# Redesigning a nanobody against a colicin D immunity domain protein

The target is the colicin D immunity protein domain-containing protein from a Gammaproteobacteria bacterium.

Target sequence: MITINLRESLIDLLRIIASVDEQLNYEKRVPIENVLDELICGWFDDLYNPNTTLFETAFNSQERRELDRFNYFFEKYVESIPDSPKLIDLQTSDEWKKIQSLANDTINKCGWDE

Starting nanobody, numbered sequentially along its chain: QVQLVESGGGLVQPGGSLRLSCAASGFTLRITRVGWFRQDPGKEREFVAALVGKSGYTAYADSVKGRFTISRDNAKNTLYLQMNNPKPEDTAVYYCARQGIPGPLSSAEAYAYWGQGTQVTVSS

Here is the predicted structure of the unmutated complex.
């Protein structure tokens, strides 16, 4: 049984995706070799499961629409990113910069900019 | 909708080879954690192999290391299990699965999406 706070965990992941500094801090806190895999699998496998009662309880309808929009473009842009980049190389890519901007826009539209 | 459809199962002789396929739809394989499990009658599903994200990191159960290879074709959004030198103990229903619950790659409880399975029978 999973006991994580879905709302808190998903918003935290979005904040990491939205911020160069948060990604650098994230890398320091975990013994991982591939930050990109951790961020994308964290979103697509672990947290963004919109067809569950848990997800519908965690987010209201307006928030779910914004998250669905983010999910669509995140998947689209991530396809263009080269495999296995080091974090510094990822952060210089145009595609990742678009994902970061989109995550920040989602945070702002949902009122999560804290 | 997420869908996983296994194919390629059948009868194989010891020392032969067989390739299983898993056609994925409703999601992109190379942005997820995916794997193969197998199930003997009356037993729990057993981890076989996993493939992770864009890096393509692979993990294998000890019982299949050196004999089985997990791979994918990103253009076809299809996951493969190449089974070389199969043994009678490899006889099982093989399932393709995608995570969706936090947990280890080797734990069936971390996988929220499953195919219907394909039977592999290794003749004696």
């Amino acid at each position: 049984m999973i006991t994580i706070n879905l709302r808190e965990s998903l918003i935290d992941l979005l904040r990491i995706i939205a911020s160069v500094d948060e990604q650098l801090n994230y890398e320091k806190r975990v013994p991982i070799e591939n930050v990109l895999d951790e961020l994308i699998c964290g979103w697509f496998d672990d947290l963004y499961n919109p067809n569950t009662t848990l997800f519908e309880t965690a987010f209201n309808s307006q928030e779910r629409r914004e998250l669905d929009r983010f999910n669509y473009f995140f998947e689209k842009y991530v396809e263009s990113i080269p495999d296995s980049p080091k974090l510094i190389d990822l952060q210089t890519s145009d595609e990742w910069k678009k994902i970061q901007s989109l995550a920040n826009d989602t945070i702002n539209k949902c009122g999560w900019d804290e | 909708q997420v869908q996983l459809v296994e194919s390629g199962g059948g009868l194989v002789q010891p020392g032969g080879s067989l390739r299983l396929s898993c056609a994925a739809s409703g999601f992109t394989l190379r942005i997820t954690r995916v794997g193969w499990f197998r199930q003997d009658p009356g037993k729990e599903r057993e981890f076989v192999a996993a493939l992770v994200g864009k890096s393509g990191y692979t993990a294998y159960a000890d019982s299949v290391k050196g004999r089985f290879t997990i791979s994918r074709d990103n253009a076809k959004n299809t996951l493969y299990l190449q089974m070389n030198n199969p043994k009678p103990e490899d006889t099982a229903v093989y399932y393709c699965a995608r995570q969706g619950i936090p947990g280890p790659l080797s734990s069936a409880e971390a996988y929220a999406y499953w195919g219907q399975g394909t039977q592999v029978t290794v003749s004696s």

All structures and binding outcomes here are computed predictions, not laboratory measurements.

## Step 1

Problem: Is binding preserved when the starting nanobody takes T28S, K54Y, G100A and I101V together?

Solution: No, predicted binding is greatly reduced. Originally, binder T28 hydrogen-bonds to target E75, K54 forms a salt bridge with target D83, the G100 backbone bonds to target N49, and I101 grazes the surface. The variant cannot be placed reliably, and this step alone cannot apportion blame. The starting nanobody remains the working design.

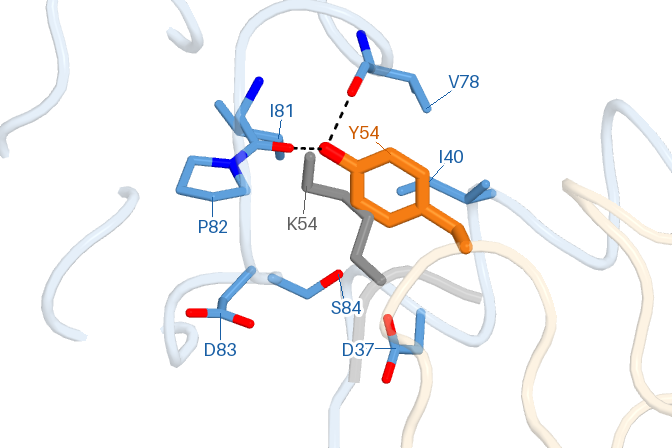
K54Y near target D37, I81 and D83, with the old side chain gray, the new one orange and target residues blue. These views use one predicted model apiece and draw its polar contacts as dashes; the discussion ignores those that don't recur across predictions.

## Step 2

Problem: How does the R33I variant compare with the working design in affinity?

Solution: It is predicted to fall far short and is dropped. In the binder's CDR1 loop, R33 forms salt bridges with target E38 and D46 and lies against C41 and D45. With isoleucine, no dependable complex emerges, probably because a short, uncharged side chain cannot pair with those acids.

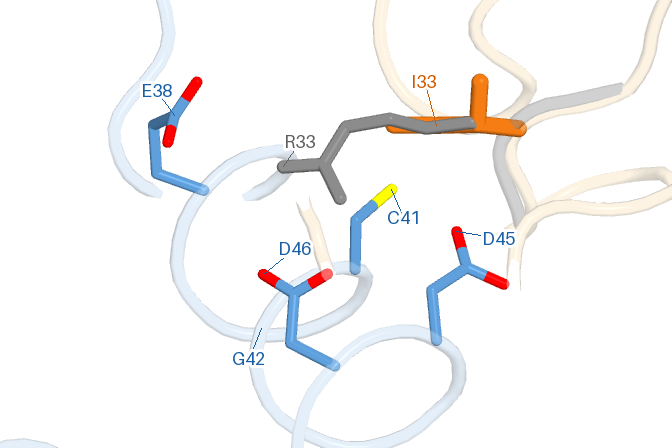
R33I overlaid on the earlier pose, beside target E38, C41, D45 and D46.

## Step 3

Problem: True or false: R98I changes the working design's binding very little.

Solution: False; predicted binding deteriorates sharply, so arginine stays. Binder R98, in CDR3, makes a salt bridge with target D45 and a hydrogen bond to the backbone of target F44. An isoleucine side chain can do neither, which may be why the variant finds no clear binding position.

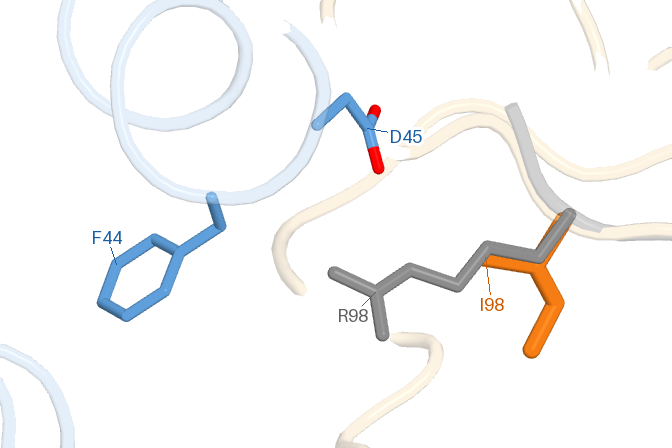
R98I overlaid on the earlier pose, beside target F44 and D45.

## Step 4

Problem: Imagine the working design with only G100A changed. How would its affinity compare?

Solution: Expected affinity is much lower, and glycine stays. Binder G100, in CDR3, hydrogen-bonds to target N49 through its backbone, while the variant's placement is uncertain. Alanine adds only a methyl group, so the loop may need glycine's small size or the backbone angles it allows.

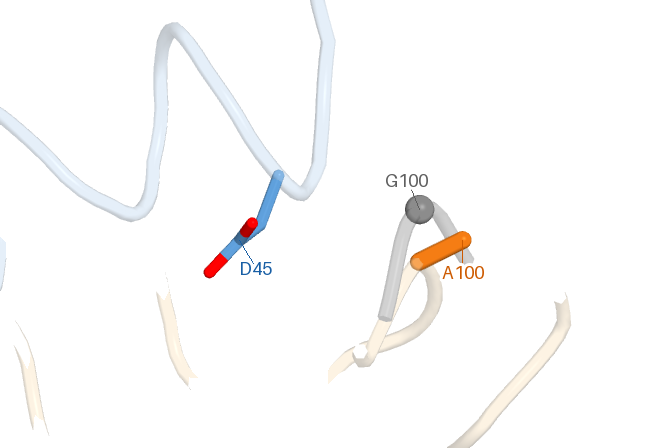
G100A beside target D45.

## Step 5

Problem: Is binding preserved in the G100W variant?

Solution: No, it drops steeply in the prediction, and the replacement is discarded. No trustworthy structure shows what becomes of the backbone bond to target N49. A large aromatic ring offers more surface for packing, but that apparently cannot make up for losing glycine.

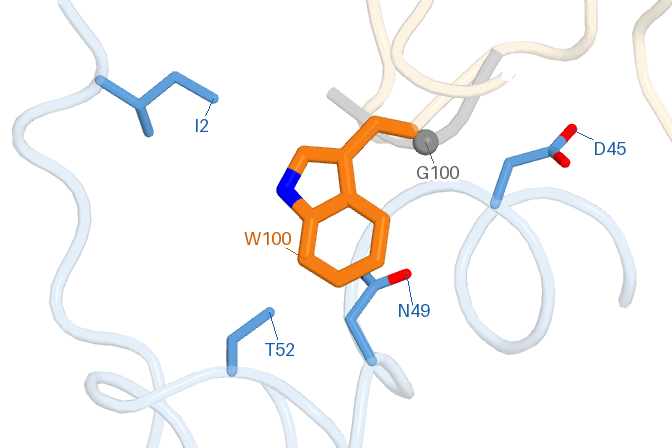
G100W overlaid on the earlier pose, near target D45, N49 and T52.

## Step 6

Problem: How does G53S measure up to the working design?

Solution: Its computed binding falls far short, so it is set aside. Binder G53, in CDR2, only brushes target D37 and C41, yet the serine variant has no reliable fit. Lost contacts hardly explain this. Glycine may shape the turn that lets binder K54 and S55 hydrogen-bond to target D37.

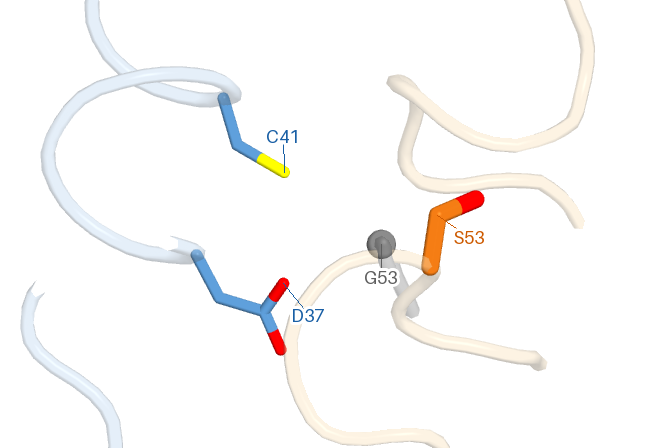
G53S overlaid on the earlier pose, beside target D37 and C41.

## Step 7

Problem: True or false: T32S makes little difference to binding.

Solution: False; modelled binding deteriorates, though less severely than in the preceding steps, and threonine stays. Binder T32, in CDR1, rests against target D45, whereas serine's contacts cannot be assigned with confidence. Serine keeps the hydroxyl but lacks the methyl group, suggesting that the branched shape matters.

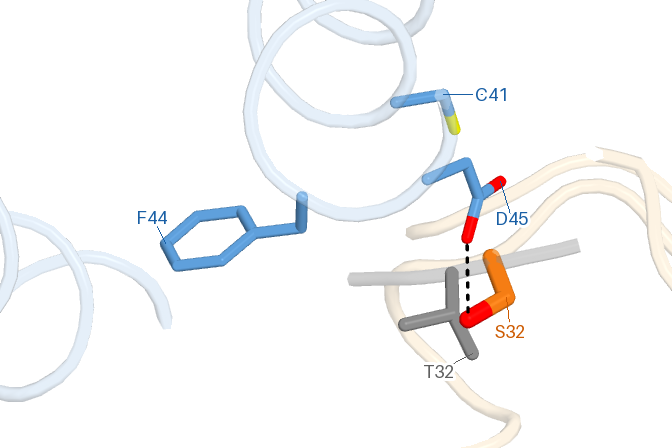
T32S near target C41, F44 and D45.

## Step 8

Problem: Suppose K54Y is the only replacement. How would affinity compare?

Solution: Predicted affinity is far lower, and lysine stays. Binder K54, in CDR2, lies along target L36, I40 and I81, hydrogen-bonds to the V78 and I81 backbones, and pairs with D83. Tyrosine yields no convincing complex; its rigid, neutral ring presumably cannot mimic a flexible chain with a charged tip. Both K54Y and G100A from step 1 are thus damaging alone.

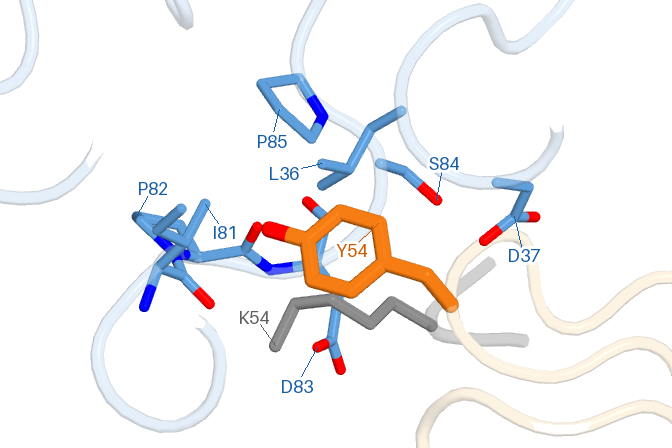
K54Y overlaid on the earlier pose, near target L36, D37, I81 and D83.

## Step 9

Problem: Does binding hold up with I101N?

Solution: It is predicted to hold and improve, so I101N joins the working design. Both residues at this CDR3 position only skim target D45 and D46, and binder R30 and K54 lose their salt bridges to target D83. The contacts do not explain the gain, though a polar side chain may suit these acidic surroundings better.

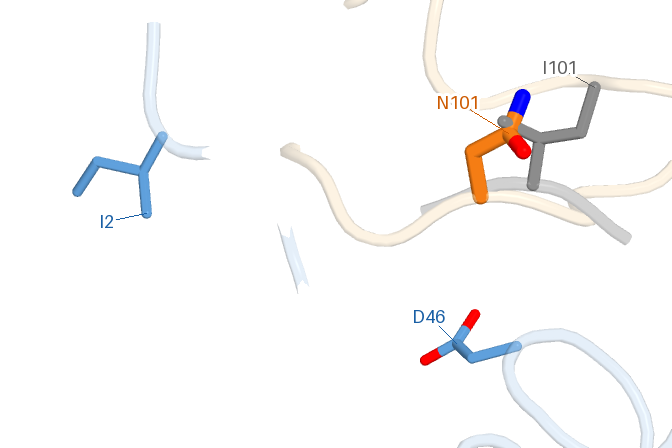
I101N near target I2 and D46.

## Step 10

Problem: How does G100P compare with the working design, which now carries N101?

Solution: It trails far behind in predicted affinity and is not kept. Binder G100 now touches target D45, D46 and N49 only lightly, yet proline leaves the complex unresolved. Its ring restricts the backbone and removes the amide hydrogen, so a distorted loop is a plausible cause.

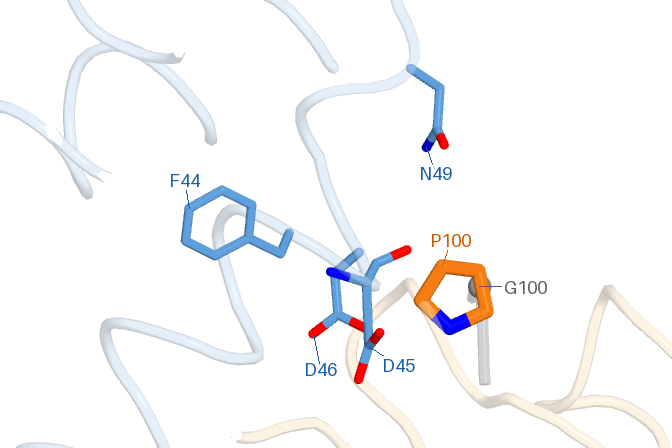
G100P overlaid on the earlier pose, near target D45, D46 and N49.

## Step 11

Problem: True or false: P102F leaves binding nearly unchanged.

Solution: False; predicted binding improves, and P102F is carried forward with I101N. Binder P102, in CDR3, sits against target I4 and D46. Phenylalanine keeps the D46 contact and trades I4 for L47. Its larger ring may cover that nonpolar side chain well, although freeing the backbone from proline could also help.

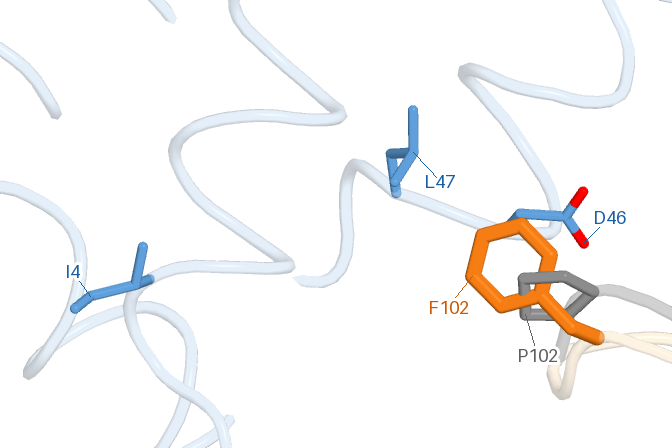
P102F beside target I4, D46 and L47.

## Step 12

Problem: Picture the working design with I31W as its only change. How would affinity compare?

Solution: Computed affinity is much lower, and the variant is dropped. Binder I31, in CDR1, nestles against target I40, F44 and E75. Tryptophan keeps I40 and F44 but meets V78 and E79 instead of E75. Meanwhile, binder T28 loses its hydrogen bond to target E75, and binder V52 its packing against target D37. In this setting, the bulky ring may unsettle its neighbours.

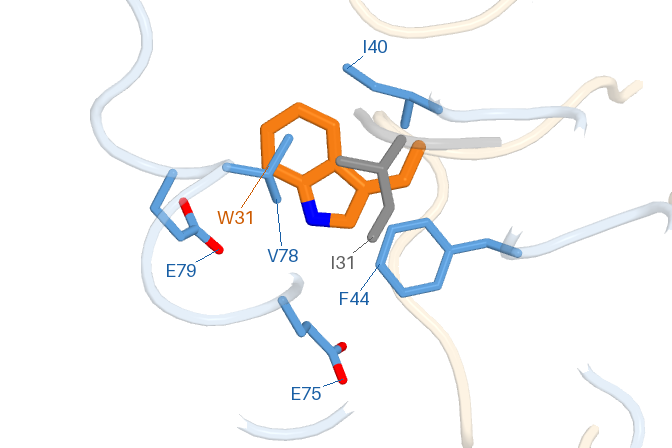
I31W among target I40, F44, E75, V78 and E79.

## Step 13

Problem: Is binding preserved with K54L?

Solution: No, it is predicted to weaken, so lysine stays. In the working design, K54 again pairs with target D83. Leucine keeps the backbone bond to target D37 and the packing against I40 and I81, adding contact with P85 and a backbone bond to S84. It gives up the salt bridge and lysine's bonds to the target V78 and I81 backbones. Binder R30 takes over those backbone partners, apparently without repaying the loss.

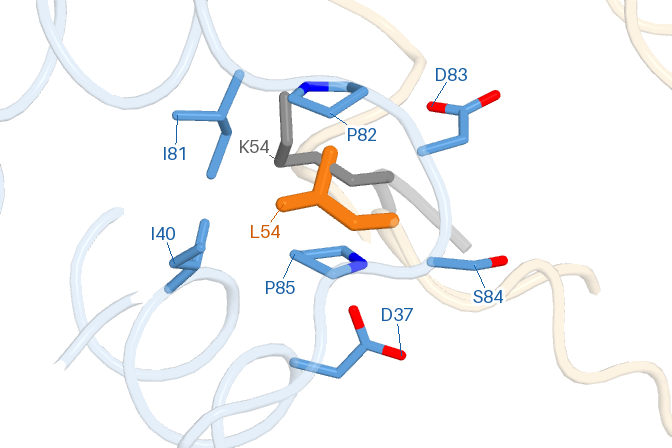
K54L near target I40, I81, D83, S84 and P85.

## Step 14

Problem: Where does K54I stand relative to the working design?

Solution: It falls far short in modelled binding and is discarded. Like leucine, isoleucine reaches target P85 but loses lysine's side-chain bonds, with binder R30 again stepping in. It also lacks leucine's contacts with target I40 and S84, and binder T28 lets go of target E75. Branching close to the backbone may add a poor fit to the missing charge.

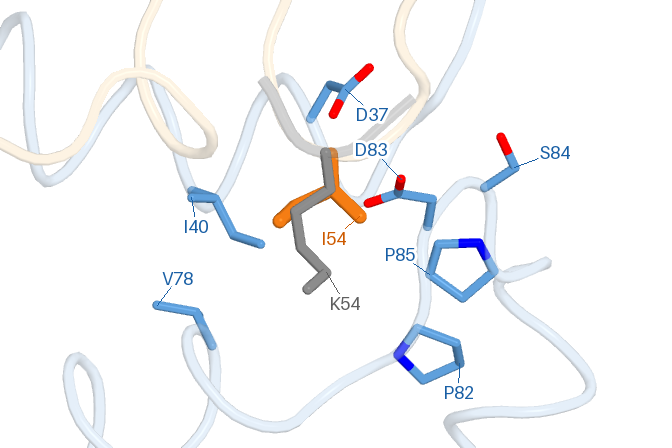
K54I near target D37, I40, D83 and P85.

## Step 15

Problem: True or false: T28K, V52I, Q99R and A110G together change binding very little.

Solution: False; predicted binding deteriorates greatly, and none is kept. In CDR1, K28 swaps a hydrogen bond to target E75 for a salt bridge with E79. In CDR2, I52 only grazes target D37, where valine packs. In CDR3, R99 presses more closely on target D45, position 110 still makes no lasting contact, and F102 loses target L47. No single cause is isolated, but extra positive charge seems no guarantee against this acidic surface.

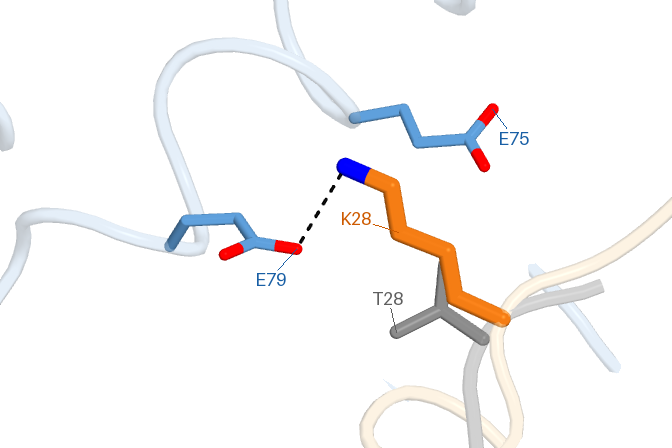
T28K beside target E75 and E79.

## Step 16

Problem: Imagine a binder differing from the working design only by G100R. How would its affinity compare?

Solution: It is expected to be far lower, and glycine stays. Binder G100 lies at the edge of target D45 and N49, so arginine could in principle find an acidic partner. Instead, no credible binding arrangement appears, again suggesting a constraint on space or backbone shape.

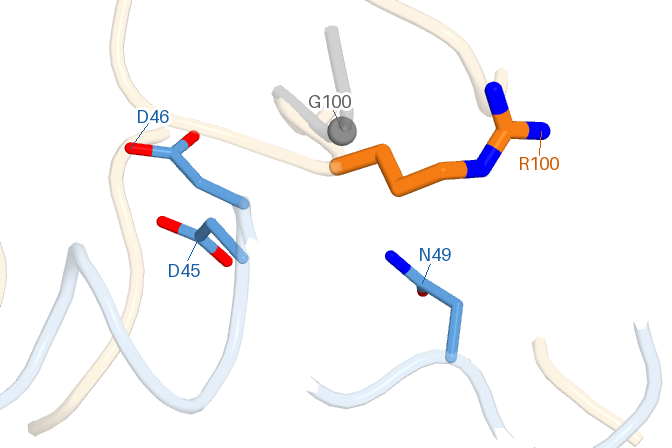
G100R overlaid on the earlier pose, near target D45, D46 and N49.

## Step 17

Problem: Is binding preserved when I31W, T32V, N101S and F102Y are combined?

Solution: It is preserved and improved in the prediction, and all four enter the working design. Binder W31 keeps isoleucine's contacts with target I40, F44 and E75, adds V78 and E79, and hydrogen-bonds to E75. Binder V32, branched like threonine, still rests on target D45. Binder S101 stays peripheral, while Y102 gives up phenylalanine's packing against target D46 and L47. Binder R98 and G100 gain hydrogen bonds to target D45, though V52 loses its packing.

Since I31W alone does poorly, its companions may help the ring settle differently, but no single replacement can be credited.

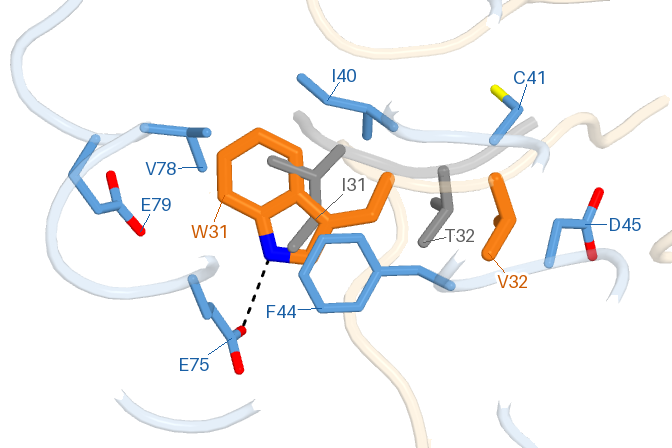
I31W and T32V among target I40, F44, D45, E75, V78 and E79.

## Step 18

Problem: How does G100N compare with this updated working design?

Solution: It is predicted to fall well below it, by a large margin, and is dropped. The backbone of binder G100 now hydrogen-bonds to target D45, while the asparagine variant cannot be positioned reliably. Asparagine often tolerates glycine-like backbone angles, so there may simply be no room for a side chain.

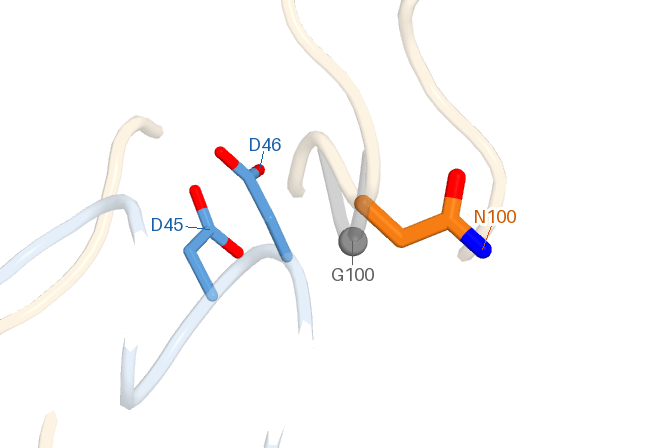
G100N beside target D45 and D46.

## What this target wants from a binder

The best design comes from step 17 and is predicted to bind far better than the start, with a confidently modelled interface. Its net replacements are I31W, T32V, I101S and P102Y.

Final sequence: QVQLVESGGGLVQPGGSLRLSCAASGFTLRWVRVGWFRQDPGKEREFVAALVGKSGYTAYADSVKGRFTISRDNAKNTLYLQMNNPKPEDTAVYYCARQGSYGPLSSAEAYAYWGQGTQVTVSS

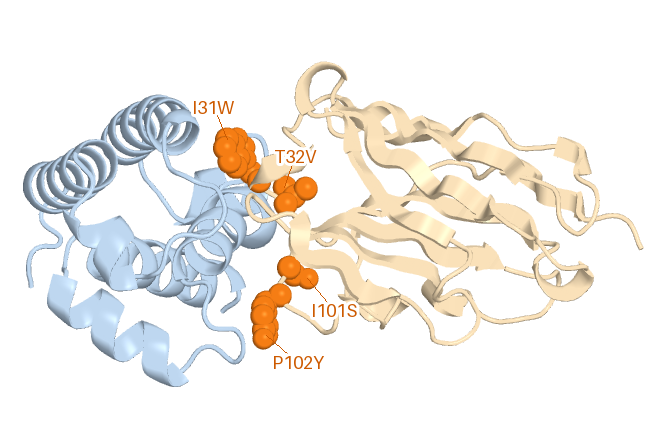
The final complex, with the target pale blue, the binder pale orange and side chains that differ from the start as orange spheres.

The predictions favor long, positively charged side chains at particular binder positions: R33 against target E38, D45 and D46, R98 against target D45 and the F44 backbone, and K54 against target D83 and the V78 and I81 backbones. Binder T28, R30 and S55 add polar contacts with target E75, E79 and D37 respectively, though none is tested alone.

The nonpolar patch around target I40 and F44 takes a hydrophobic residue at binder position 31, with tryptophan favored only alongside the other replacements of step 17. Position 32 appears to suit a small branched side chain. Positions 101 and 102 leave room for change, with computed gains from a polar residue at the first and an aromatic one at the second.

The predictions argue against trading the charges at binder positions 33, 54 and 98 for hydrophobic groups, or assuming that more positive charge will help. They also favor keeping glycine at 53 and especially at 100, where every replacement tried sharply lowers predicted binding, however slight the glycine's own contacts look.